User: The target is a putative pre-16S rRNA nuclease from Alphaproteobacteria.

Target sequence: MPIFKPDEFLLNILPKKRVLGIDPGTKTLGIAVSNSDLTVASPIFTIQRKKLKSDLNQLLEVLKKYDITGIIIGWPLNMDGSIGPRCDSVRDFVKSLLEVIDIPILLQDERMSTMAIEKPMIKADLTRKKRNFRTDQLAACWILQTALDGLPKRM

Starting minibinder, 86 residues: QEDEFSEKLVEALIKLIRAIAEIAKEAASATSSSSKAELFKEMAEFYSSFGPEDFKGFSAEELIRLFFLILKQYRYLSYELKKLQQ

Predicted starting complex, target first:
């Protein structure tokens, strides 16, 4: 099962390729992409969800277009660290994704910061504007950037 | 007072967004890398679509976080553009 911790994720992706960030919502999939140095996340677009198979086909085209070697997906734990309905939905999405794609996955704890006890109010949820296509892309970008910042330094 | 501070943050954010849209457009035209050109084009199109109304209801903390997120992207594009102009 190719769901990895950050150090394992880095070991299982290819050099000089990009990583994709996904904010999987009920109505949209916000998409961001890294540079090849894995230092900067950039927004690219939002998939308007319809049927799962159609959604996954659009995602496969994105993976090919940007030469993606790994996927980072938001993991929306409750603030107390427990798994809630949002995490269950993400788990189901990831399971469906892995049925059609063999690619390294990192689940990014949306609560995560350098100081774990500090409340990252922005990580929890953005306002109601997060639901439009523009803010979905920024949310995905946010998730991806947080994960990139948490990866082990290159050696 | 919070509303005044948030309005100033939105103004700063929109100025940054306009700047990144322009520099992404320039970088997209300048690069010979097809994958970079595609990315920079998407960034330019994305950021060109924003207005202040898109940030209505955002807290000051959300606005600050977005500002620094986008600033990191701006610095990356600036670096890429400078390389292409050397």
């Amino acid at each position: 099962m190719p769901i990895f911790k950050p150090d394992e994720f880095l070991l299982n992706i290819l050099p000089k390729k990009r990583v994709l960030g996904i904010d999987p919502g009920t109505k949209t999939l916000g998409i961001a992409v890294s540079n090849s140095d894995l230092t900067v996340a950039s927004p690219i677009f939002t998939i308007q969800r319809k049927k799962l198979k159609s959604d996954l086909n659009q995602l496969l085209e994105v993976l090919k277009k940007y030469d993606i070697t790994g996927i980072i997906i938001g993991w929306p734990l409750n603030m107390d660290g427990s798994i809630g309905p949002r995490c269950d939905s993400v788990r189901d999405f990831v399971k469906s994704l892995l049925e059609v794609i063999d690619i390294p996955i990192l689940l990014q704890d949306e609560r995560m910061s350098t100081m774990a006890i500090e409340k990252p109010m922005i990580k929890a949820d953005l306002t109601r504007k997060k639901r439009n296509f523009r803010t979905d892309q920024l949310a995905a970008c946010w998730i991806l950037q947080t994960a990139l910042d948490g990866l082990p330094k290159r050696m | 007072q919070e509303d005044e501070f948030s309005e100033k943050l939105v103004e700063a954010l929109i100025k940054l967004i306009r700047a990144i849209a322009e520099i992404a457009k320039e970088a997209a035209s300048a690069t010979s890398s097809s994958s970079k050109a595609e990315l920079f084009k998407e960034m330019a199109e994305f950021y060109s679509s924003f207005g202040p109304e898109d940030f209505k209801g955002f807290s000051a903390e959300e606005l600050i976080r977005l500002f620094f997120l986008i600033l990191k992207q701006y610095r990356y594009l600036s670096y890429e553009l400078k390389k292409l102009q050397q």

Where does the binder sit?

Advisor: Its second and third helices cover a site formed by target strands, including V33 and A41 through F45, and helices bearing K65, Y66, R134, L138 and W142. Every structure and binding outcome here is a prediction from a modeled interface, not a measurement. Each step modifies the template, the best design so far.

User: Binder I70, in helix 3, grazes target L138. Should I70M be avoided?

Advisor: Yes, predicted binding drops sharply. M70 rests against L138, and binder Q73 gains a hydrogen bond to target S42. These added contacts don't explain the loss.

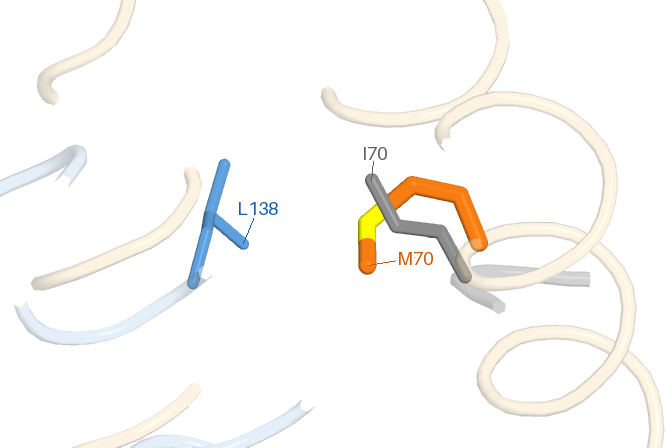
I70M beside target L138, with the old side chain gray, the new one orange and the target blue. In every panel, a dashed line is a polar contact in that particular model; the text follows the consensus of the predictions, so the two can differ.

User: In helix 2, E38 contacts target Y66 and forms a salt bridge with target K65. In helix 3, R65 touches target W142, and L69 meets target C141, W142 and Q145. Is the effect of E38L, R65W and L69I on affinity positive, negative, or null?

Advisor: Negative, as modeled. W65 adds target P120 and K123, but L38 cannot form the salt bridge and I69 keeps only W142. Either loss could outweigh the gain.

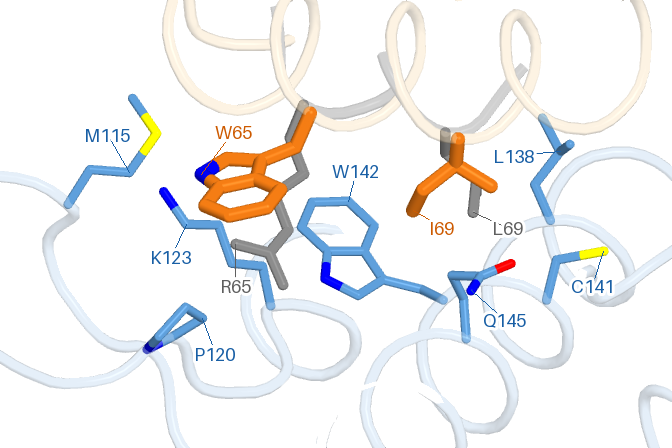
R65W and L69I near target P120, K123, C141, W142 and Q145.

User: In helix 2, S35 brushes target R18, and F46 lies against target P43, R134, Q137 and L138. K72, in helix 3, touches target Q145 and pairs with target D149. Do S35Y, F46S and K72Y leave binding better or worse?

Advisor: Much worse, by prediction. No reliable bound arrangement emerges. Removing both a broad aromatic contact and a salt bridge is a plausible cause.

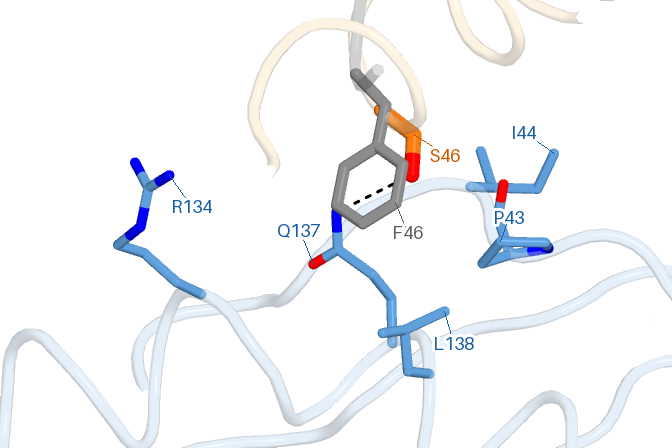
F46S near target P43, R134, Q137 and L138.

User: In helix 2, L39 touches target V33 and M43 touches target S42; binder loop residue E53 has no stable partner. Is the L39Y, M43D, E53A variant likely to gain or lose affinity?

Advisor: It is predicted to lose a great deal. Y39 shifts to target K65 and Y66, binder E38 loses its salt bridge, and D43 only skims target P43, although binder F55 gains target L138. Tyrosine may crowd E38, and aspartate may be costly beside a nonpolar surface.

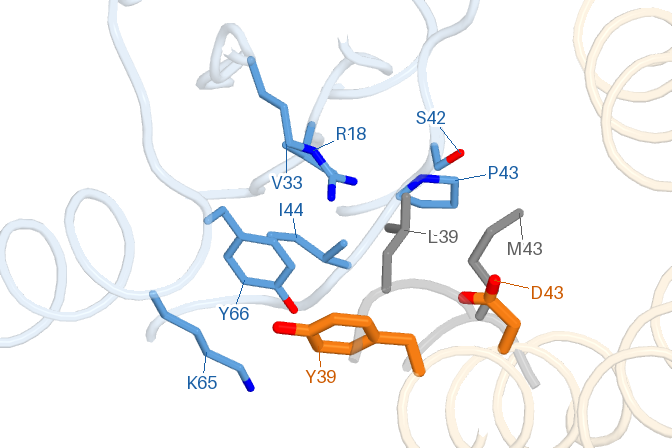
L39Y and M43D near target V33, S42, P43, K65 and Y66.

User: E42, in helix 2, lightly touches target I44, K65 and Y66. Binder R65 and L69 share target W142, with L69 also meeting C141 and Q145. Should E42I with R65M and L69F be avoided?

Advisor: Yes, computed binding falls steeply. I42 settles against I44 and F69 keeps leucine's partners, but M65 only grazes target M115. Binder E38 loses packing against target K65, as does binder L66 against target L138. The bulkier F69 might push the surfaces apart, though its effect isn't isolated.

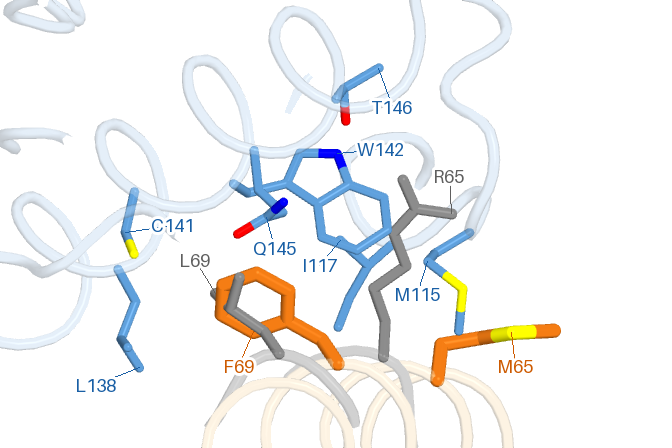
L69F and R65M near target M115, C141, W142 and Q145.

User: Binder L39 touches target V33. Is the effect of L39I alone positive, negative, or null?

Advisor: Positive for predicted affinity, so this becomes the template. I39 reaches target R18, V33, I44 and Y66. Binder M43 adds target P43, and the backbone of binder S49 hydrogen-bonds to target R134. Isoleucine is the same size as leucine but branches nearer the backbone, so shape probably accounts for the better fit.

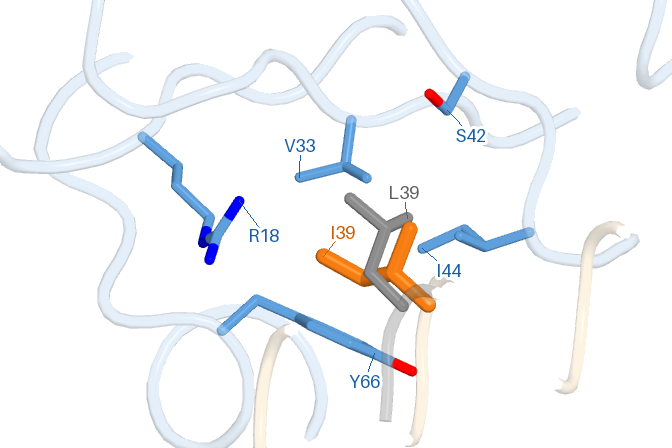
L39I among target R18, V33, I44 and Y66.

User: I39 now holds those partners, F46 spans target P43, R134, Q137 and L138, and Y76 in helix 3 covers target N35 and V40. Tell me whether I39M, F46I and Y76H leave binding better or worse.

Advisor: Far worse in the prediction. The binder cannot be placed with confidence, so contacts can't show which substitution is responsible.

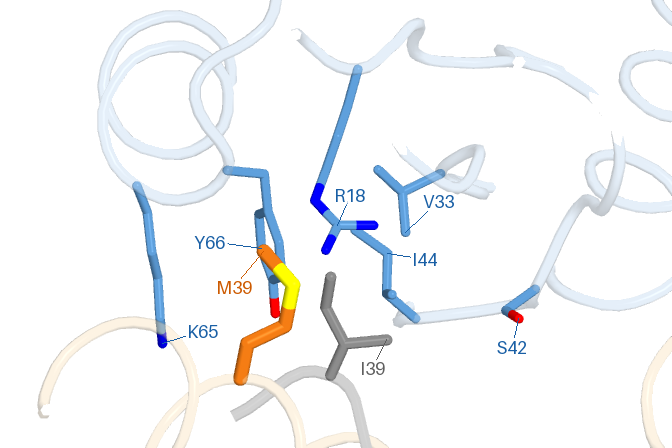
I39M near target R18, V33, I44 and Y66.

User: In this template, binder R65 has no lasting contact. Is R65K likely to gain or lose affinity?

Advisor: Likely neither; predicted affinity holds, and the template stays. The lysine meets target I117 and W142, perhaps too peripherally to matter.

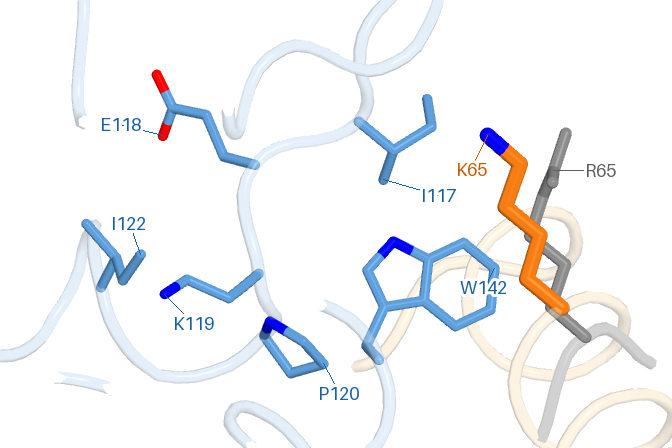
R65K near target I117, P120 and W142.

User: Binder S35 now hydrogen-bonds to target R18, F46 still meets target P43, R134, Q137 and L138, and R65 is free. Should S35I with F46V and R65K be avoided?

Advisor: No, it boosts predicted binding, and all three enter the template. I35 lies against target R18 and Y66, V46 against target P43, I44 and Q137, and binder K65 against target M115. Binder Y47 and F55 take up target L138, while I39 loses target I44. Since R65K alone is neutral, the gain probably comes from nonpolar coverage at 35, repacking around the smaller 46, or both.

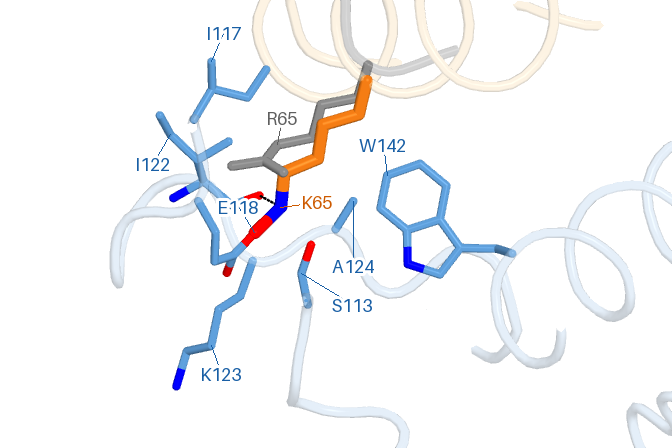
R65K near target I117, K123 and W142.

User: With those three binder residues so placed, what is the effect of I35E, V46F and K65M on affinity?

Advisor: It is computed to be negative. E35 forms a salt bridge with target R18 but approaches negatively charged target D67. F46 regains its earlier partners, M65 touches target W142, and binder F55 leaves target L138. Charge repulsion or undoing the repacking may be responsible.

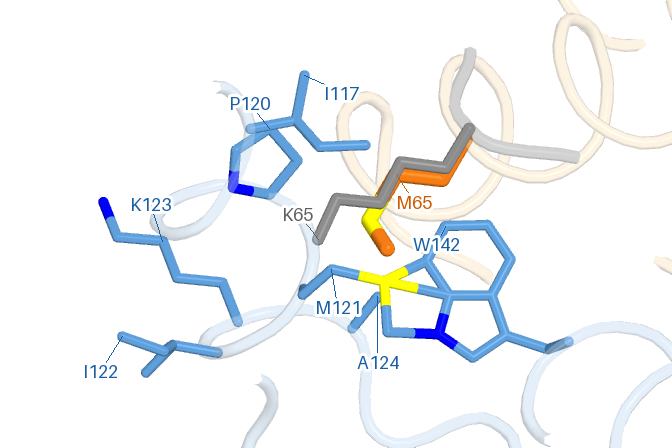
Binder K65M near target I117, P120 and W142.

User: In helix 2, K36 skims target R18, E42 rests on target I44, and V46 meets target P43, I44 and Q137. Do K36N, E42R and V46I leave binding better or worse?

Advisor: Neither; modeled binding is about equal, so they aren't kept. N36 hydrogen-bonds to R18, R42 covers target I44 and F45, I46 keeps valine's partners, and binder I39 regains I44. Isoleucine thus seems acceptable at 46 here, despite its presence in an earlier poor combination.

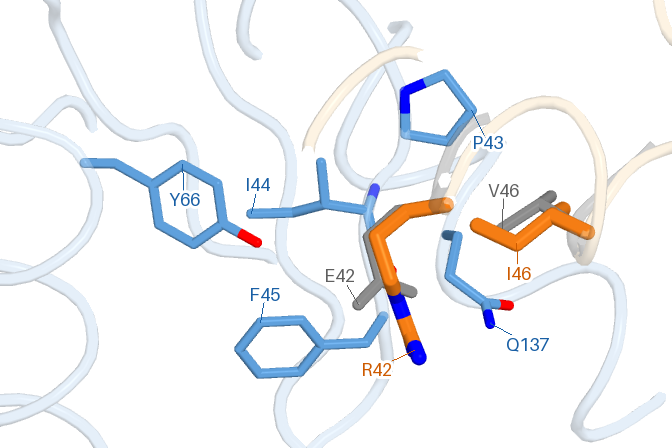
V46I and E42R near target P43, I44, F45 and Q137.

User: Binder loop residue D54 forms a salt bridge with target R134. In helix 3, E61 has no regular partner and K65 touches target M115. Assess whether the D54S, E61T, K65I variant gains or loses affinity.

Advisor: Affinity is expected to hold, leaving the template unchanged. S54 just reaches target T135, T61 stays free, and I65 brushes target T114 and W142. The salt bridge appears dispensable, possibly because water competes for its charges.

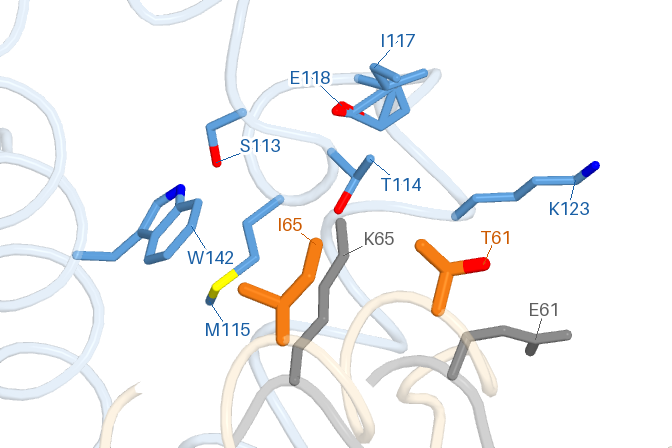
Binder K65I and E61T near target T114, M115 and W142.

User: Binder Y76 covers target N35 and V40. Should Y76G be avoided?

Advisor: Yes, predicted binding drops. G76 makes no stable contact. Losing the ring probably uncovers that patch, and glycine may also loosen the helix.

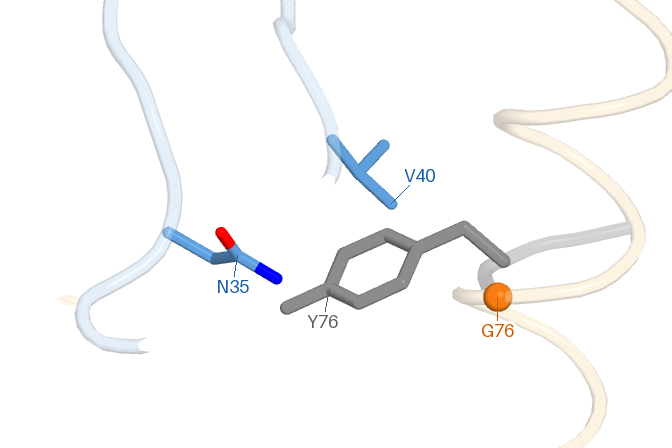
Y76G beside target N35 and V40.

User: Binder E38 touches target Y66 and pairs with target K65. S49, in helix 2, bonds through its backbone to target R134, and the binder's own K65 meets target M115. Is the effect of E38D, S49G and K65A positive, negative, or null?

Advisor: Null, as predicted, so the template stands. D38 keeps both neighbors without the salt bridge, G49 retains the hydrogen bond, and A65 touches target W142. A backbone bond needs no side chain, which may explain why glycine is tolerated.

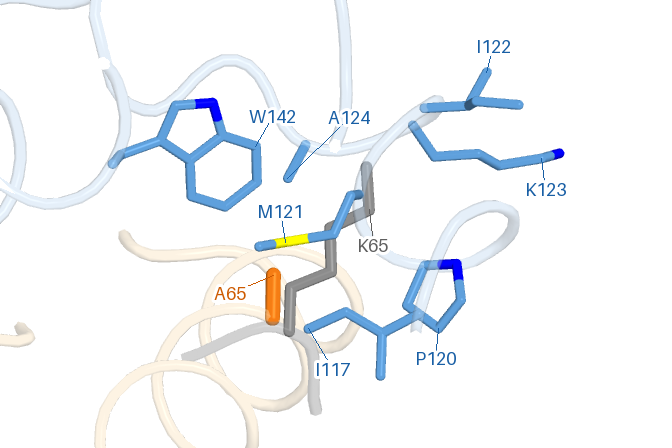
Binder K65A near target I117, P120 and W142.

User: Binder loop residue F58 touches target K129 and T135 in the starting design, but nothing consistently in the template. Does F58V leave binding better or worse?

Advisor: Neither; computed binding is similar, and F58 stays. V58 also lacks a steady partner, so there is probably little to lose.

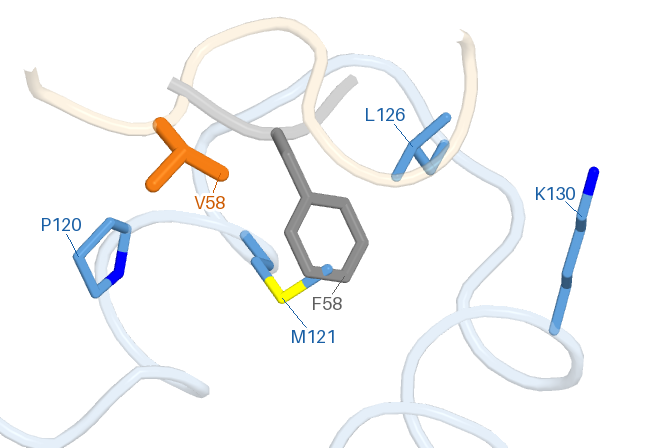
F58V with target P120, M121, L126 and K130.

User: Binder E38 has its salt bridge with target K65 and contact with target Y66. Is E38R likely to gain or lose affinity?

Advisor: Likely neither; modeled affinity holds, and E38 stays. R38 touches both residues and hydrogen-bonds to the backbone of target K65. That may offset the neighboring positive charges and binder I35's lost contact with Y66.

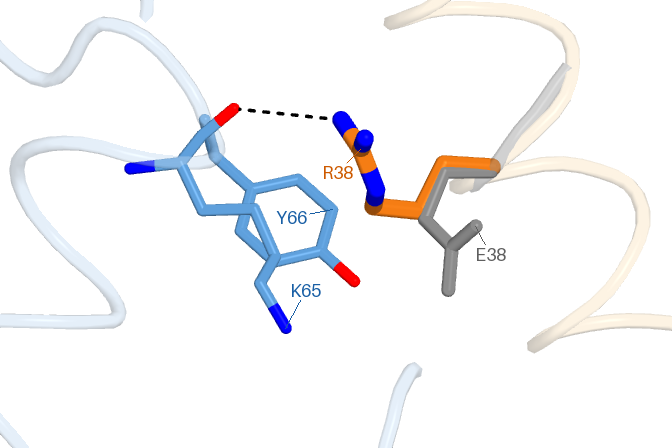
E38R beside target K65 and Y66.

User: Which design is best overall?

Advisor: The template carrying S35I, L39I, F46V and R65K, which is predicted to bind better than the start.

Final sequence: QEDEFSEKLVEALIKLIRAIAEIAKEAASATSSSIKAEIFKEMAEVYSSFGPEDFKGFSAEELIKLFFLILKQYRYLSYELKKLQQ

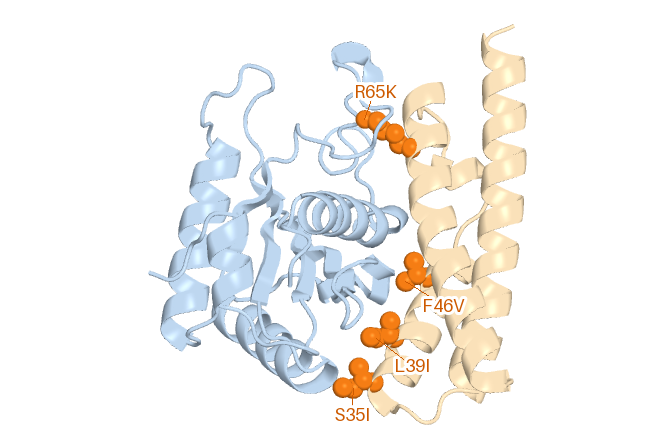
The final complex, with the target pale blue, the binder pale orange and side chains that differ from the start as orange spheres.

User: What does this target want from a binder?

Advisor: The predictions favor compact, branched nonpolar side chains along helix 2. Isoleucine at 39, facing target R18, V33 and Y66, has the clearest support. Isoleucine at 35 and valine or isoleucine at 46 are supported only in combinations.

In helix 3, they favor keeping Y76 over target N35 and V40 and, less certainly, L69 against target C141, W142 and Q145. Binder Y47, F50, F55 and L66 surround target L138, K72 pairs with target D149, and Q73 bonds to the backbone of target A41, though none is tested alone. Binder positions 38, 42, 54, 58 and 65 accept some change, and the salt bridges at 38 and 54 look optional.

The predictions disfavor methionine at 70 and glycine at 76. Combined substitutions also suggest caution with glutamate at 35, tyrosine or methionine at 39, aspartate at 43, serine at 46, and isoleucine or phenylalanine at 69.